User: What surface does this nanobody cover on proteasome assembly chaperone 3 from a Candidatus Bathyarchaeota archaeon?

Target, possibly one domain of the protein: MSFLERTQEYKGVLFHLRLLTLENAVIAFFYEGEMKLGTLAVSMPMSVEESVSRSSVLLGGRYMVASRILSERLSAHYRKMSLVSFHSTHPEAEALRIYTGILNDLIQSSN

Starting nanobody: EVQLVESGGGLVKPGGSLRLSCAASGFTISGNFLFWFRQAPGKEREFVSAILGPDLILYADSVKGRFTISRDNAKNSLYLQMNSLRAEDTAVYYCVTILPRGGRPYAYWGQGTLVTVSS

Predicted starting complex, target first:
Amino acid sequence: MSFLERTQEYKGVLFHLRLLTLENAVIAFFYEGEMKLGTLAVSMPMSVEESVSRSSVLLGGRYMVASRILSERLSAHYRKMSLVSFHSTHPEAEALRIYTGILNDLIQSSN
Amino acid sequence: EVQLVESGGGLVKPGGSLRLSCAASGFTISGNFLFWFRQAPGKEREFVSAILGPDLILYADSVKGRFTISRDNAKNSLYLQMNSLRAEDTAVYYCVTILPRGGRPYAYWGQGTLVTVSS
């Protein structure tokens, strides 16, 4: 079991992604500085209900929308249940943009 | 049906120890995310510890080095060993897992067990 890691600097701050793929799940930690837990969201790879979200927030805060977005993207890409920890000291939209870029780079380089 | 039943809470003096247990039924704890959360009176629920995979265990900074999460797959049970307890550890402690229900992730919570740390 090993982590895939990516880091990107933005305005002097290091933004990190650590991703772990398990047989039945994918886990991603998005954080600044030292690894820590933030807003926690989970997603299933598919919804059997057309109009209902396939993700849920377990531990909320300021980043509920962003964490759901990333968990749904991870779950869809890996076709597994996802768990996302989203930590930031930046506005939600800005942090989401940076973290989405990091995730996209990791996914594209892993294909 | 999925059930999580916590036990082992009680009154303990600062510096003391307690071991919490969580008996799971209706699913196998092996291969699933397992959490301890807690909620103190008048405060928001907070993360304590988690087992997220075979070699992935996490702790909140406030409990790291004092609390140890473990599991016994044969007994289908999750544990939290709490050492060097402090007044600020006083809370109801919850065992939590996540399972799919109708294509959605649902968090299943136990009823909680009260830990009181008082002189």

Advisor: It covers a largely hydrophobic surface of strands and neighbouring loops. CDR1 meets target A25, M81 and L83, CDR2 lies over target L20, I27 and F29, and CDR3 reaches target V42, M44 and L58. Numbering is sequential along each chain and follows no antibody scheme. All structures and outcomes here are computed, with no experimental check.

User: The first trial pairs binder L56→Y in CDR2 with I98→R in CDR3. The leucine touches target L20, and the isoleucine target V42 and L58. What happens?

Advisor: The pair is far inferior by the score, so the start remains the working design. No reliable pose emerges. Burying a charge or crowding in a ring could be responsible, but the effects cannot be separated.

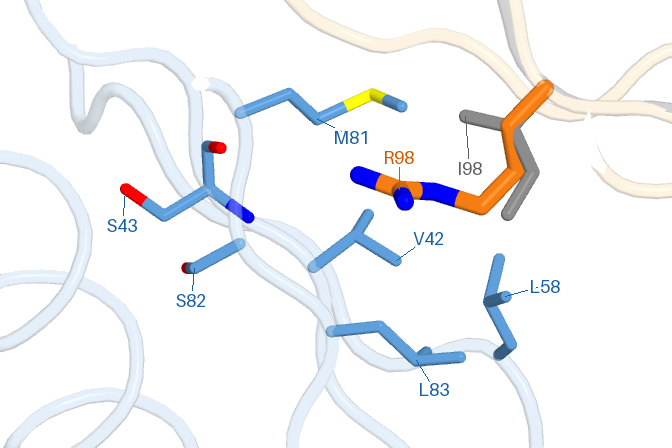
Binder I98→R is overlaid on the earlier pose near target V42, L58 and M81, with the old side chain gray, the new one orange and target residues blue. Throughout, dashed lines are the polar contacts of just the one model drawn; the text goes by what most predictions agree on, which may be fewer bonds.

User: Binder L58 in CDR2 rests against target F29. What about L58→I?

Advisor: The score is about level, and the swap is dropped. Isoleucine touches target F29 and L37, apparently serving much as leucine does.

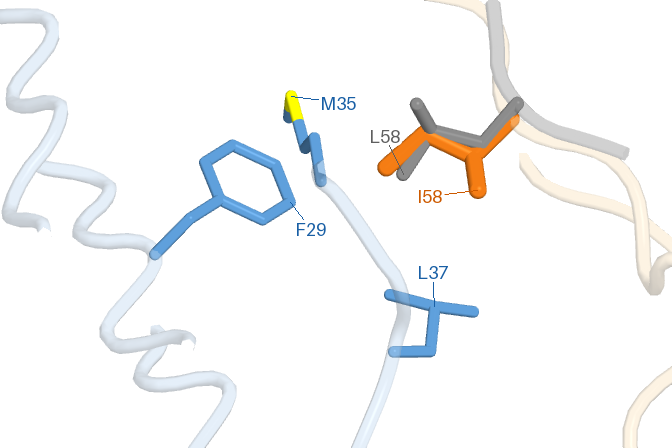
Binder L58→I is shown beside target F29, M35 and L37.

User: And I98→V, where the binder meets target V42 and L58?

Advisor: It is superior by the score and becomes the working design. Valine keeps both contacts, and binder framework residue F37 now reaches target L58. A side chain one carbon smaller may let the surfaces settle closer.

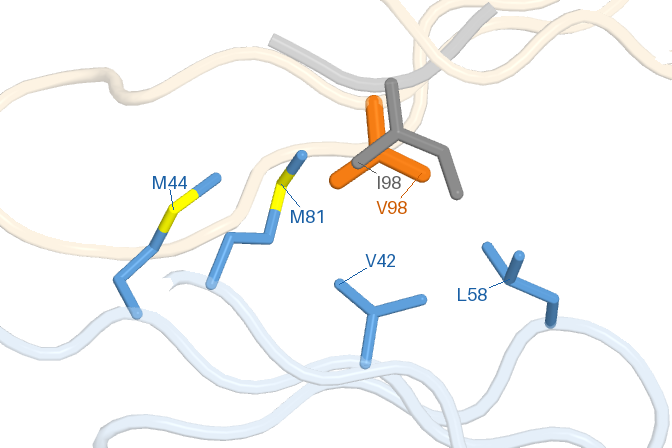
Binder I98→V is shown among target V42, M44, L58 and M81.

User: Binder G53 in CDR2 only grazes target L22. What does G53→T do?

Advisor: It roughly ties with the working design, so glycine stays. Threonine makes fuller contact with target L22, without evident benefit.

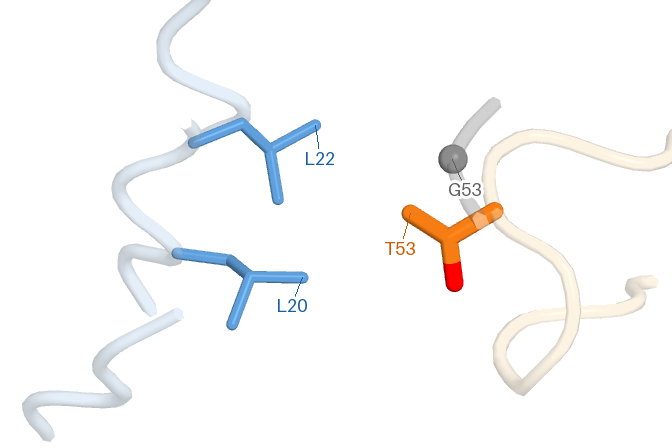
Binder G53→T appears near target L20 and L22.

User: What if binder L58, against target F29, takes the swap L58→Q?

Advisor: That variant is inferior by the score. Glutamine still touches target F29, but its polar amide is probably a poorer partner for the ring than leucine or isoleucine.

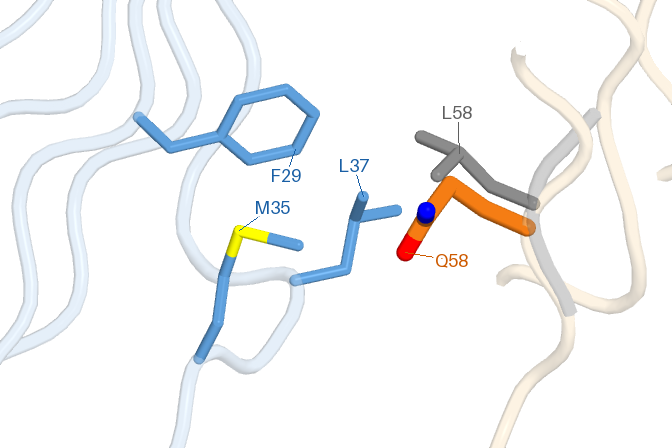
Binder L58→Q appears with target F29, M35 and L37.

User: Binder F35 in CDR1 contacts target L58. How does F35→W fare?

Advisor: By the score it is inferior, and phenylalanine stays. Tryptophan reaches target L40, L58 and L83, but the backbone hydrogen bond from binder G31 to target N24 disappears. The larger ring may displace CDR1, costing more than it adds.

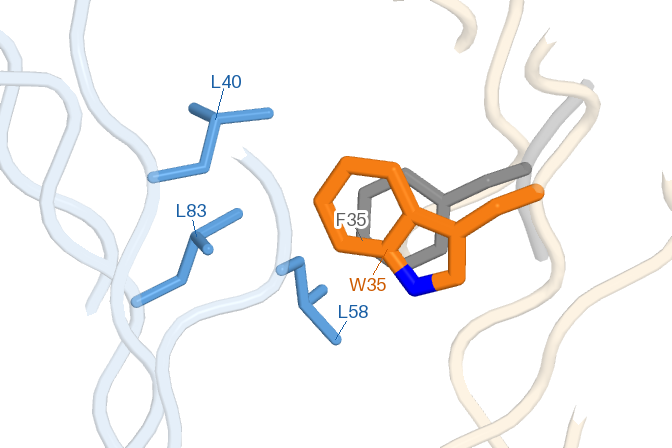
Binder F35→W is drawn with target L40, L58 and L83.

User: Binder L56 now lies against target L20 and I27. What follows from L56→D?

Advisor: The result is inferior by the score, and the nanobody cannot be placed with confidence. A carboxylate probably pays to shed water here and gets little back from hydrophobic neighbours.

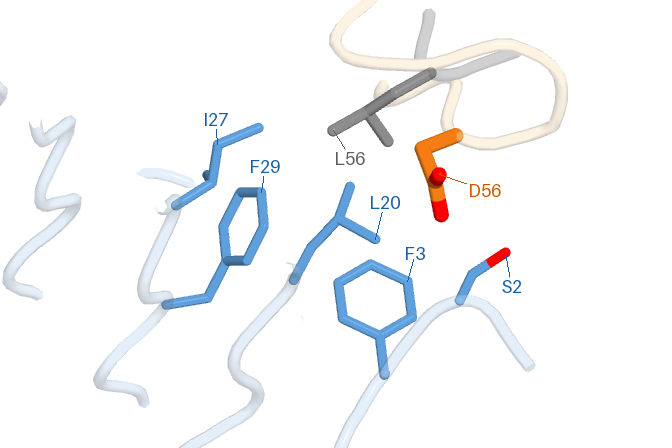
Binder L56→D is drawn near target F3, L20, I27 and F29.

User: And L56→V, starting from those same contacts?

Advisor: The score hardly moves, so leucine is kept. Valine touches target L22 instead, suggesting that this patch accommodates an aliphatic side chain in more than one way.

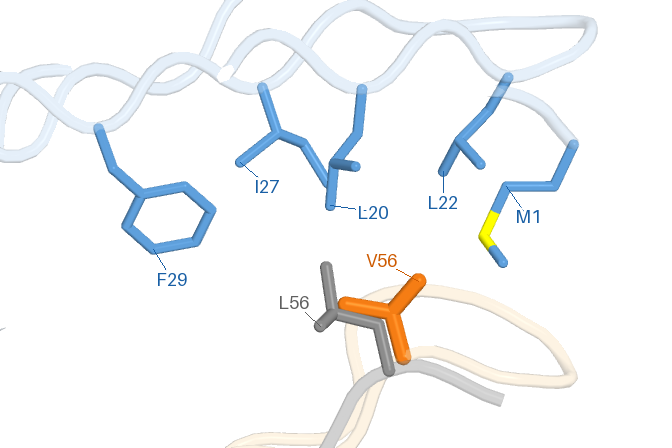
Binder L56→V is shown with target L20, L22 and I27.

User: Binder D55 in CDR2 just brushes target M1. What about D55→E?

Advisor: The trial comes out about even and is not carried forward. The longer glutamate rests on target M1, while binder F37 loses target L58, so gain and loss may cancel.

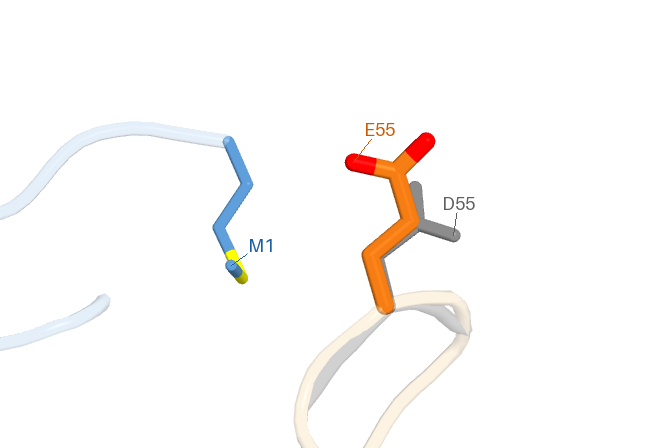
Binder D55→E appears beside target M1.

User: Binder A107 in CDR3 has marginal contact with target L58. How does A107→I fare?

Advisor: This swap is superior by the score and joins V98 in the working design. Isoleucine lies against target S56 and L58, and binder P105 gains a backbone hydrogen bond to target S56. The larger side chain plausibly fills a gap and steadies CDR3 along that strand.

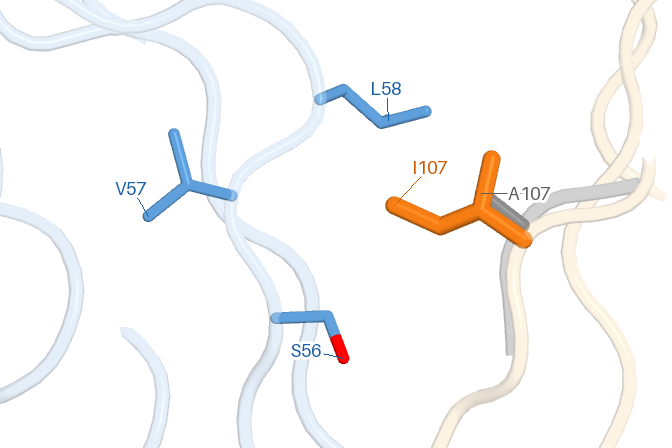
Binder A107→I is shown along target S56, V57 and L58.

User: Binder F33 in CDR1 touches target A25, I27, M81 and L83. What does F33→I do?

Advisor: It proves inferior by the score. Of those four partners, isoleucine keeps only M81, although binder D55 gains contact with target M1. The broad ring seems better able to span this patch.

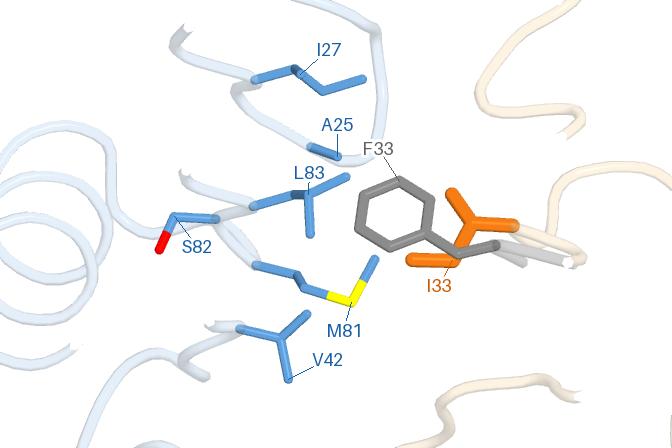
Binder F33→I is drawn among target A25, I27, M81 and L83.

User: Binder L58 currently meets target F29 and L37. What about L58→H?

Advisor: Histidine is inferior by the score, so leucine remains. It holds target L37 but loses target F29. As with glutamine, polarity probably suits this spot poorly.

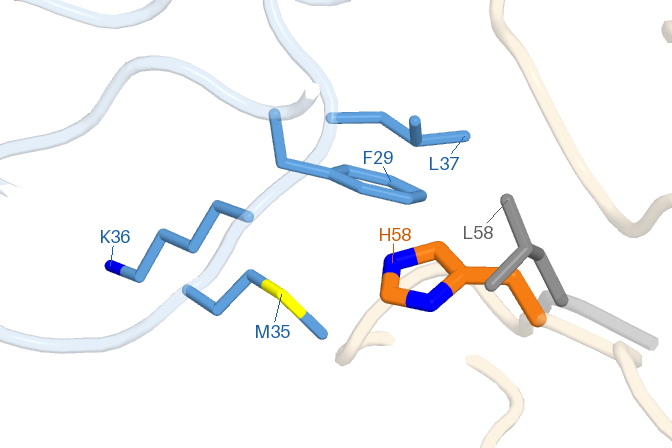
Binder L58→H appears near target F29, M35 and L37.

User: Binder S30 in CDR1 has no consistent target contact. Does S30→R matter?

Advisor: The score is essentially unchanged, and serine stays. Arginine finds no lasting partner either, presumably remaining in solvent.

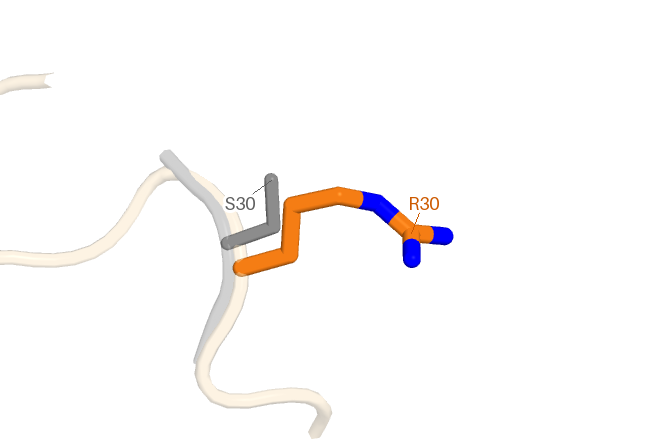
Binder S30→R is shown with no target residue close enough to draw.

User: What about L58→M together with V98→F? The binder's leucine touches target F29 and L37, and its valine target V42.

Advisor: Together they are inferior by the score, and neither is kept. Methionine retains both partners, while phenylalanine touches target V42 and M44. Crowding at position 98 would fit valine's advantage over isoleucine, but the flexible methionine could also be at fault.

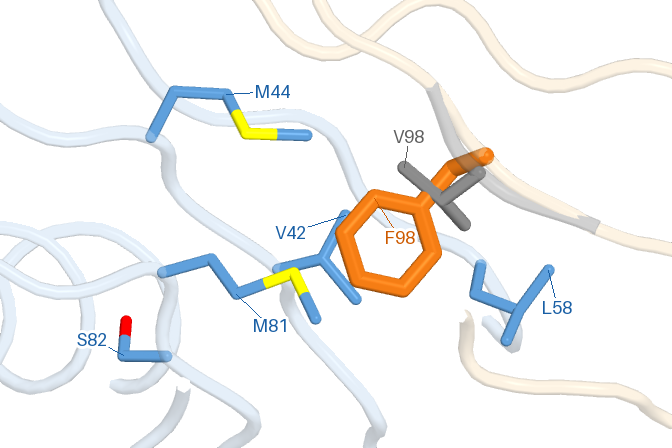
Binder V98→F is drawn with target V42, M44, L58 and M81.

User: And G53→T with Y106→E in CDR3? The binder's glycine skims target L22, and its tyrosine has no regular partner on the target.

Advisor: The combination is superior by the score, and both swaps enter the working design. Threonine sits against target L22, while glutamate makes no persistent contact. G53→T alone is neutral in an earlier background, so Y106→E or the combination may matter, but the contacts do not explain the gain.

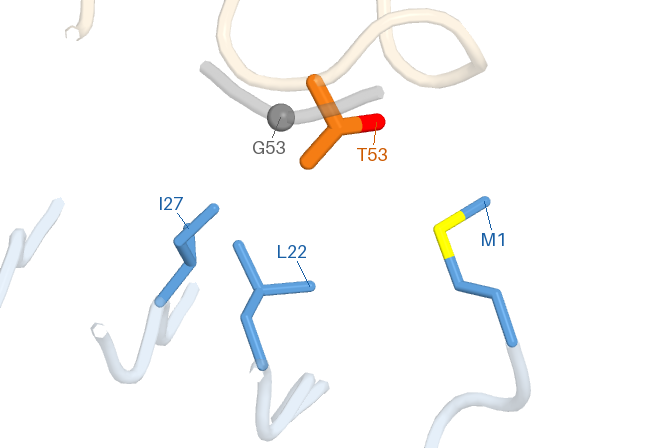
Binder G53→T is shown near target M1, L22 and I27.

User: With binder T53 against target L22, what does T53→V do?

Advisor: Valine is inferior by the score, so threonine stays. The contact with target L22 persists. Since the two are similar in shape, threonine's hydroxyl may suit a partly exposed site, though no contact establishes that.

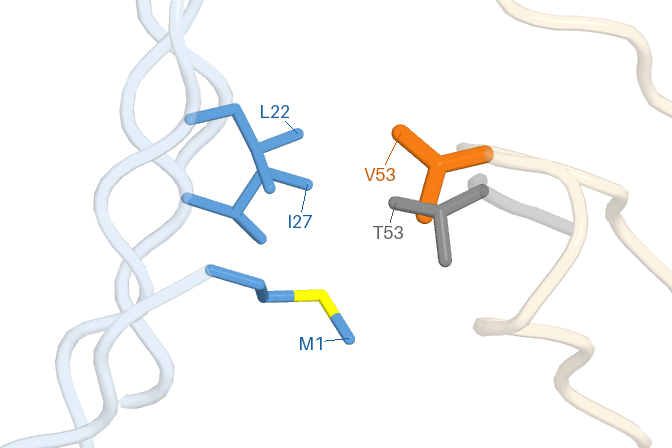
Binder T53→V appears with target M1, L22 and I27.

User: How about V96→F with R104→Y, both in CDR3? The binder's valine lightly touches target L58, and its arginine grazes target M44 and S53.

Advisor: This pair is far inferior by the score and is discarded. There is no dependable pose to interpret. Either ring might disturb the seating of CDR3, and neither swap is tested alone.

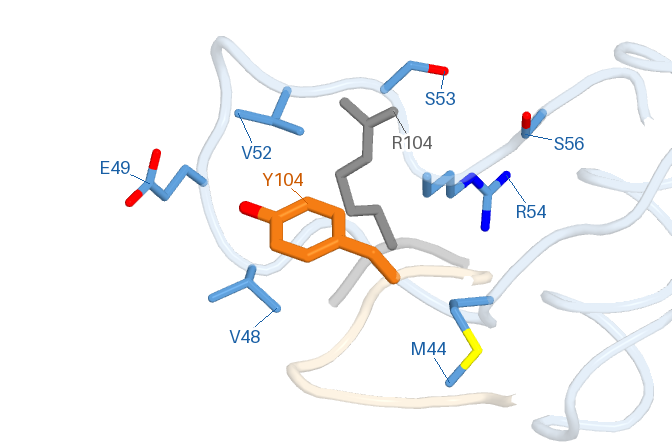
Binder R104→Y is drawn near target M44, S53 and R54.

User: Which design is best overall?

Advisor: The one carrying G53→T, I98→V, Y106→E and A107→I. It is far superior to the start by the score, and its interface is predicted with confidence.

Its sequence: EVQLVESGGGLVKPGGSLRLSCAASGFTISGNFLFWFRQAPGKEREFVSAILTPDLILYADSVKGRFTISRDNAKNSLYLQMNSLRAEDTAVYYCVTVLPRGGRPEIYWGQGTLVTVSS

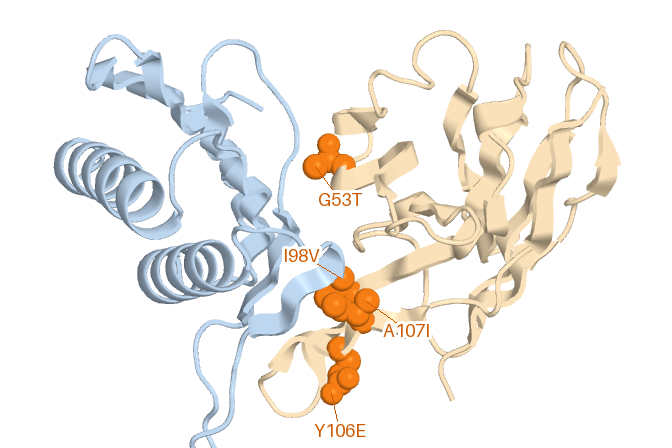
The whole final complex shows the target in pale blue, the binder in pale orange and the side chains that differ from the start as orange spheres.

User: What does this target want from a binder?

Advisor: The predictions favor closely fitted hydrophobic side chains. Target L58 is a hub, surrounded by binder F35, F37, V98 and I107. Binder F33 and L52 cover target I27 and L83, while binder F47, L56 and L58 share the patch around target F29 and L37. Binder P100 and P105 meet target M44, and P105 adds a backbone hydrogen bond to target S56.

On the binder, they favor phenylalanine at 33 and 35, leucine or valine at 56, leucine or isoleucine at 58, compact valine at 98 and isoleucine over alanine at 107. Threonine is preferred to valine at 53 and is favored in company with glutamate at 106, for unclear reasons.

They argue against polar or charged side chains at binder 56 and 58, losing the ring at 33 and enlarging it at 35. Bulky residues at 98 and rings at 56, 96 and 104 are suspect too, though only from paired swaps. Touching more of the target is not enough by itself to improve predicted binding.